# An antibody Fv against a peptidoglycan binding-like domain

The target was a peptidoglycan binding-like domain-containing protein from Streptomyces.

Target sequence: MLTSRRARPLAALVLAASTLGTLLATAPQASASEYRSACFDSVGTRRSANGWLIPARNFQYGSTGVCVRELQSDVASIMGIDPADWPFVDGVFGTKTDDYIKEFQRQHHLIVDGVVGPNTWEALISRTTD

Starting Fv: VH: QVQLQESGPGLVKPSETLSLTCTVSGFSVKLYKLHWVRQAPGKGLEWLGVISLDGKTTYNTPFTSRLTISVDTSKNQFSLKLSSVTAADTAVYYCARTSHRAFAHWGQGTLVTVSS VL: EIVLTQSPDFQSVTPKEKVTITCRASQSVGNKLHWYQQKPDQSPKLLIKHASTLQSGIPSRFSGSGSGTDFTLTINSLEAEDAATYYCQQSQSGPLTFGQGTKLEIK

The site comprised a target loop (G80, I81, D82) and neighboring helical residues, including hydrophobic M79, aromatic Y100 and acidic D85, D99 and E103. The starting Fv engaged it through the heavy-chain CDR loops.

All structures and outcomes here were computed, and none was verified by measurement. Numbering runs sequentially along each chain, and each candidate was compared with the incumbent, the best design up to that point.

## 1. Heavy-chain S28D, Y32M and R101Y

This candidate ranked lower than the start. Heavy-chain Y32 had rested against target M79 and I81, while R101 had formed salt bridges with target D82 and D85. S28D put an acid where serine had grazed target E103, possibly causing repulsion, but the new complex could not be modelled reliably.

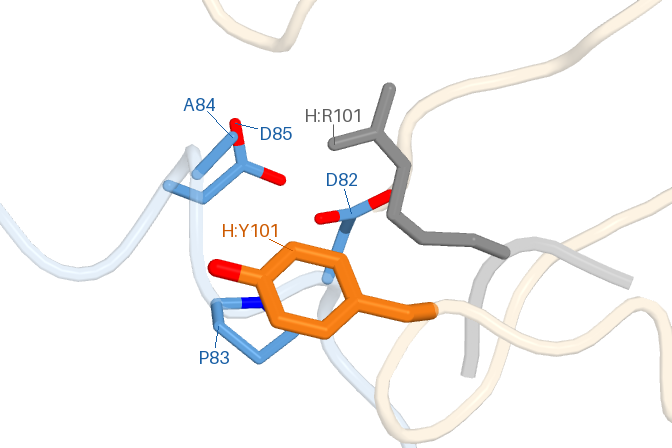
Heavy-chain R101Y, with the old side chain gray, the new one orange, and target D82, P83, A84 and D85 blue. Only one of the repeated predictions is pictured each time, with dashes for its possible hydrogen bonds; a bond that most other predictions lack is treated as absent in the text.

## 2. Heavy-chain G26Q and R101H

The predicted effect was negative, and the start remained the incumbent. Heavy-chain G26 had only brushed target E103 and Q107. Histidine, shorter and mostly neutral, would hardly reproduce arginine's salt bridges, but the pose was uncertain and neither substitution was tested alone.

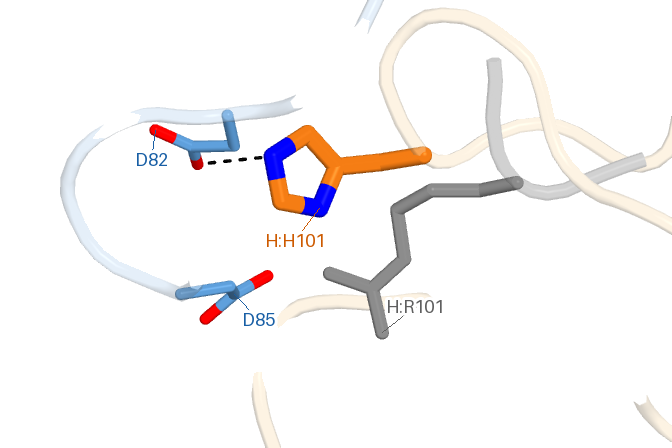
Heavy-chain R101H beside target D82 and D85.

## 3. Heavy-chain K33R, L53T and H100F

Computed binding went up, and all three were carried forward. Lysine had paired with target D85, whereas arginine's broader charged group reached both D82 and D85. Threonine traded leucine's packing against target Y100 for a hydrogen bond to target K96. Phenylalanine kept histidine's contacts with target S77 and G80.

The pose shifted, and heavy-chain Y32 gained a hydrogen bond to target Q107. No single substitution could be credited.

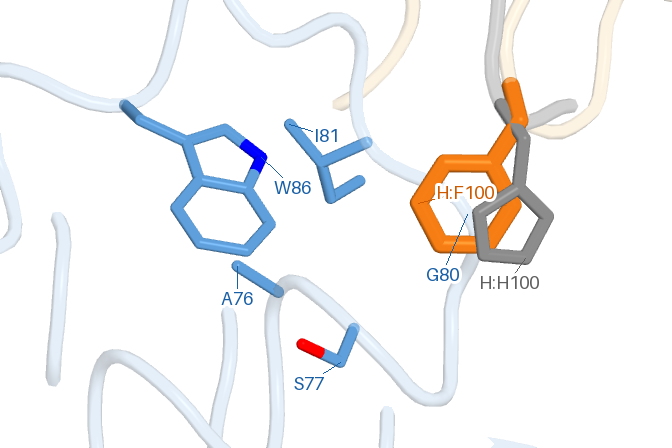
Heavy-chain H100F near target S77, G80 and I81.

## 4. Heavy-chain F100N

This candidate ranked higher and became the incumbent. Asparagine gave up the ring's packing against target S77 and G80 but preserved the backbone-to-backbone hydrogen bond with G80. The bulky ring may have fitted poorly here, although the contacts alone did not explain the gain.

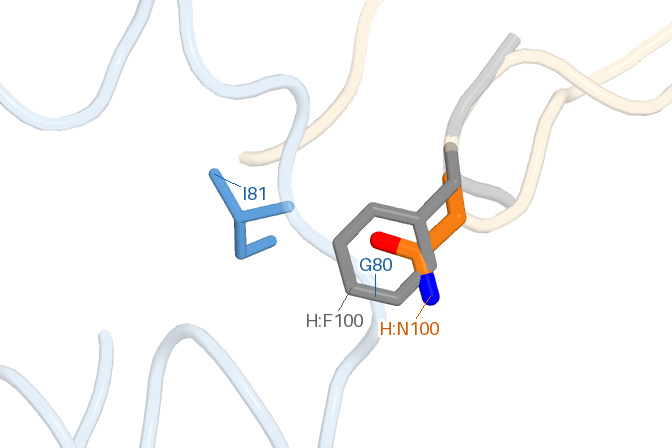
Heavy-chain F100N near target G80 and I81, with the old binder overlaid on the new pose.

## 5. Heavy-chain R101A

Computed binding was essentially unchanged, so arginine stayed. Alanine replaced the salt bridge and packing at target D82 with a backbone hydrogen bond. Heavy-chain Y32 and T98 gained hydrogen bonds, while S28 lost its bonds to target E103 and R33 its bridge to target D82. These changes apparently balanced out.

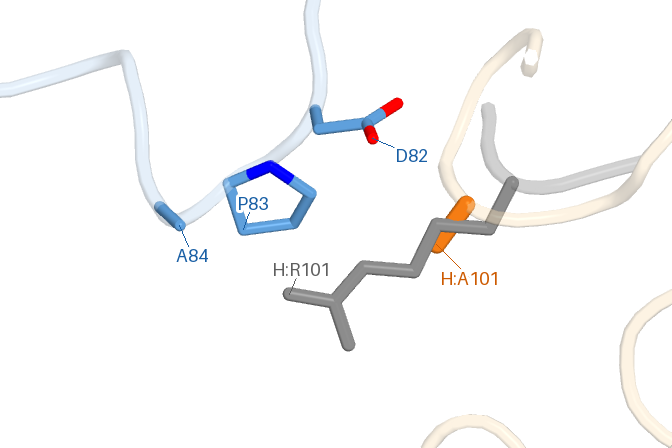
Heavy-chain R101A beside target D82, P83 and A84.

## 6. Heavy-chain L31F and light-chain G94Y

The pair was computed to be favorable, and both were kept. Phenylalanine retained leucine's packing against target D99, Y100 and E103 and also reached M79, a suitable partner for an aromatic ring, though a backbone hydrogen bond to Y100 disappeared. Light-chain position 94 made no lasting target contact before or after, but an indirect contribution remained possible.

In the shifted pose, heavy-chain Y32 bonded to the backbone of target M79, while heavy-chain S28, R33 and T53 gave up some contact.

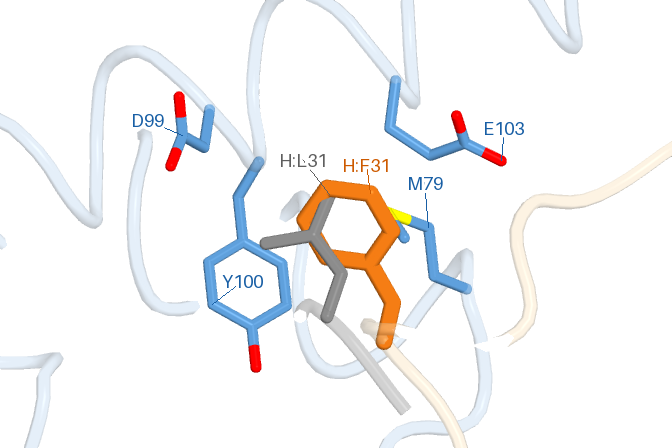
Heavy-chain L31F among target M79, D99, Y100 and E103.

## 7. Heavy-chain S99M

The predicted effect was neutral, and the incumbent stood. Serine had scarcely reached target G80, whereas methionine lay against both M79 and G80. The added packing brought no evident benefit.

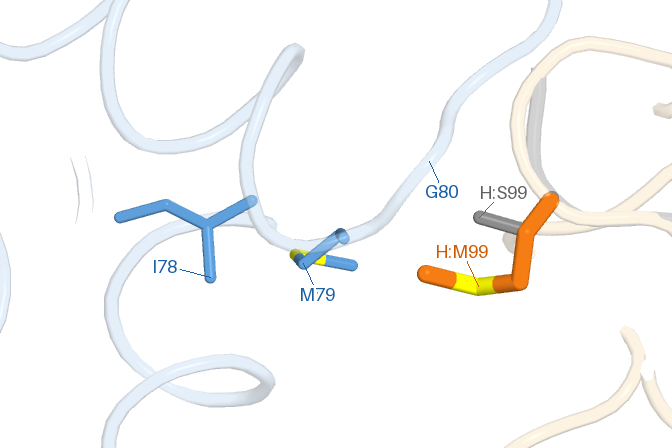
Heavy-chain S99M near target I78, M79 and G80.

## 8. Heavy-chain N100I

This candidate ranked about level with the incumbent and was not adopted. Isoleucine kept the backbone hydrogen bond with target G80 and added packing against G80 and P83. Side-chain packing therefore seemed to offer little at this position.

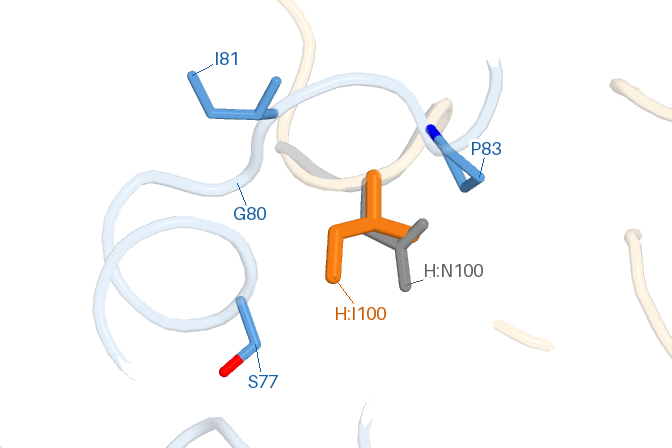
Heavy-chain N100I near target G80 and P83, with the old binder overlaid on the new pose.

## 9. Heavy-chain G26S and Y32M

Computed binding went down sharply, and the pair was dropped. Serine, like glycine, stayed at the fringe near target Q107. Tyrosine had packed against target M79 and I81 and hydrogen-bonded to Q107 and the M79 backbone; methionine held no stable contact. The pose shifted, bringing heavy-chain F27 against target M79 and Q107. Losing tyrosine's ring and hydroxyl was the likelier cause.

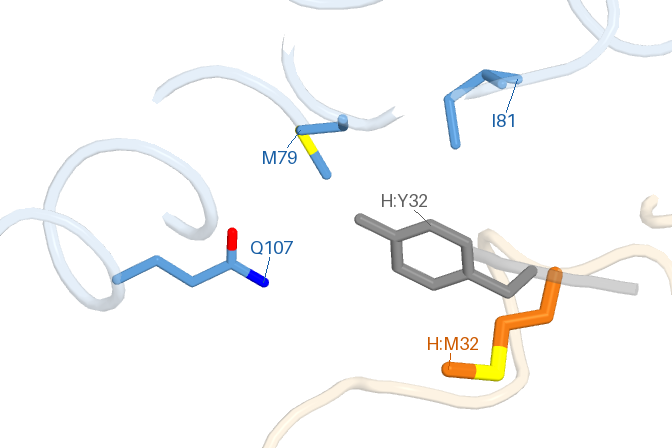
Heavy-chain Y32M beside target M79, I81 and Q107.

## 10. Heavy-chain G26L and R97Y

This candidate was expected to be a much weaker binder and was set aside. In a shifted pose, leucine made a backbone hydrogen bond to target R106, while tyrosine lost arginine's marginal contact with target M79. These small differences did not explain the drop; either original residue may have supported a CDR loop's shape.

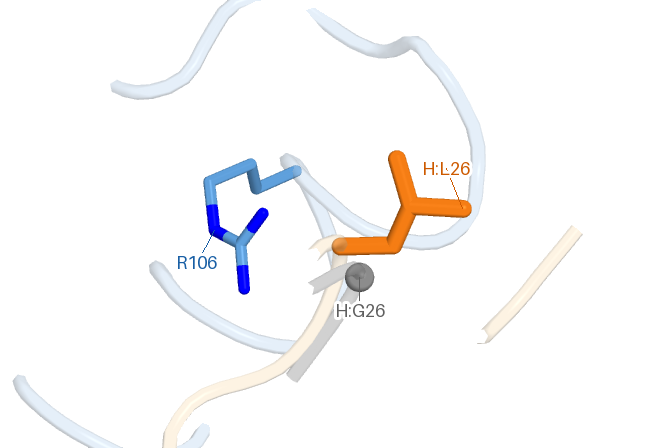
Heavy-chain G26L near target R106, with the old binder overlaid on the new pose.

## 11. Heavy-chain F31H, Y32M and S99L

The predicted effect was strongly negative, leaving the incumbent in place. No dependable pose emerged. Serine had barely met target G80, but both aromatics had packed against target M79, so replacing them together plausibly undermined the hydrophobic part of the interface.

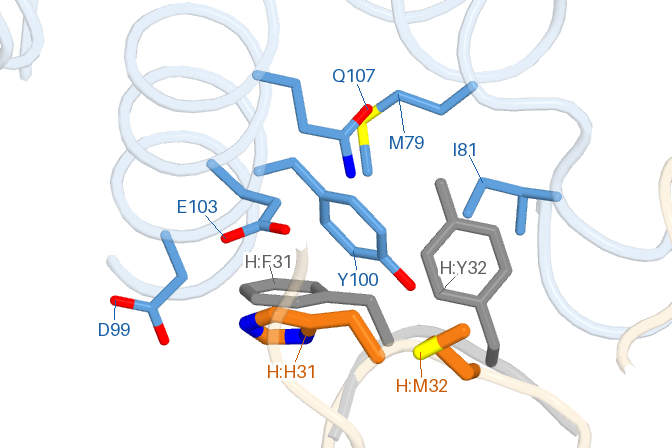
Heavy-chain F31H and Y32M near target M79, I81, Y100 and Q107, with the candidate overlaid on the earlier pose.

## 12. Heavy-chain F31I, N100L and R101N

The candidate ranked far lower and was discarded. Isoleucine retained packing against target D99, Y100 and E103 but missed M79. Leucine preserved the backbone bond with target G80, and asparagine contacted target D82 without a salt bridge.

As the pose moved, heavy-chain Y32 lost its bond to target Q107 and R33 its bridge to target D82. New contacts elsewhere apparently did not compensate, and the three effects could not be separated.

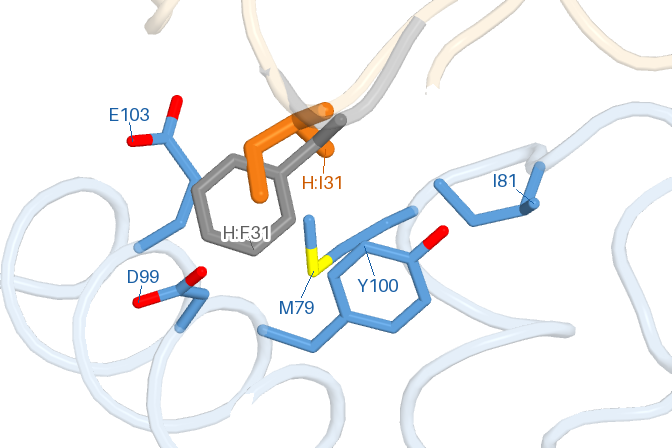
Heavy-chain F31I near target M79, D99, Y100 and E103, with the old binder overlaid on the new pose.

## 13. Heavy-chain R33G and N100I

This pair was computed to be highly unfavorable and was not kept. Glycine offered only a backbone hydrogen bond to target D85, where arginine had bridged D82 and D85. The pose shifted, and heavy-chain K30 lost its salt bridge to target D99. Isoleucine kept the bond with target G80 and had been neutral alone, which implicated the loss of arginine.

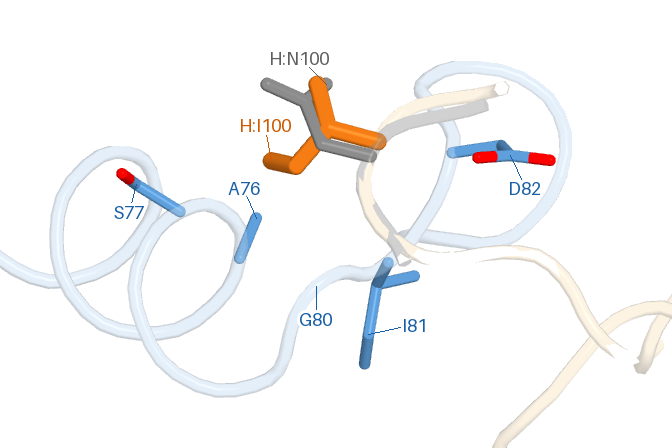
Heavy-chain N100I near target S77 and G80, with the old binder overlaid on the new pose.

## 14. Heavy-chain T98S, S99M and N100T

Computed binding went down steeply, and the incumbent held. Heavy-chain positions 98 and 99 had little target contact before or after. In the shifted pose, position 100 lost its backbone bond with target G80, and heavy-chain R101 stopped packing against target D82 and P83. Since S99M alone had been neutral, the other substitutions or the combination probably displaced CDR-H3.

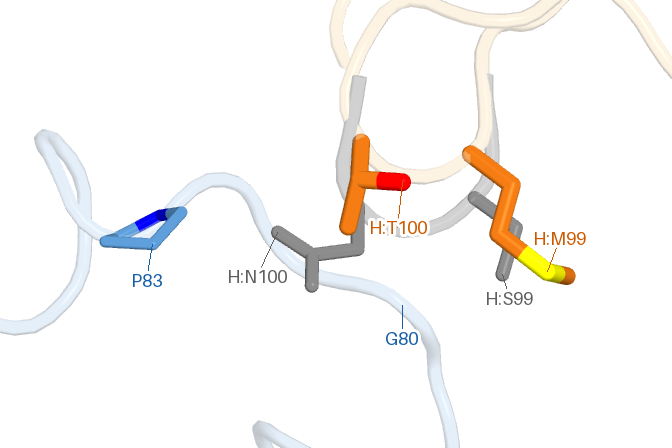
Heavy-chain N100T and S99M near target G80 and P83.

## What the predictions favor

Candidate 6 was the overall best and ranked far higher than the start, with a confidently predicted interface. It carried heavy-chain L31F, K33R, L53T and H100N, plus light-chain G94Y.

Final Fv: VH: QVQLQESGPGLVKPSETLSLTCTVSGFSVKFYRLHWVRQAPGKGLEWLGVISTDGKTTYNTPFTSRLTISVDTSKNQFSLKLSSVTAADTAVYYCARTSNRAFAHWGQGTLVTVSS VL: EIVLTQSPDFQSVTPKEKVTITCRASQSVGNKLHWYQQKPDQSPKLLIKHASTLQSGIPSRFSGSGSGTDFTLTINSLEAEDAATYYCQQSQSYPLTFGQGTKLEIK

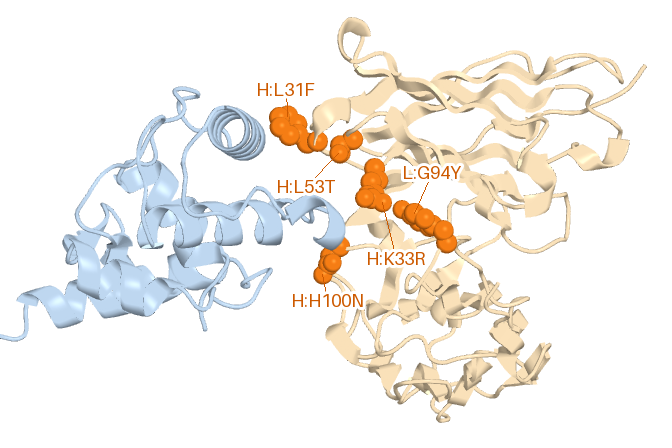
The final complex, with the target pale blue, the binder pale orange and side chains differing from the start as orange spheres.

The predictions favor an interface carried by heavy-chain CDR-H1. Aromatic F31 and Y32 cover target M79, with tyrosine also bonding to target Q107. Basic residues flank them: K30 meets target D99, and R33 spans target D82 and D85.

In CDR-H3, heavy-chain position 100 appears to need its backbone bond with target G80, with asparagine or isoleucine preferred over phenylalanine. Position 101 tolerated alanine, and extra packing at 99 added nothing evident.

The predictions argue against removing heavy-chain R33 or disturbing the G80 bond. Replacing the two aromatics, G26 or R97 also looks risky, although each of these changes was tested only in combination.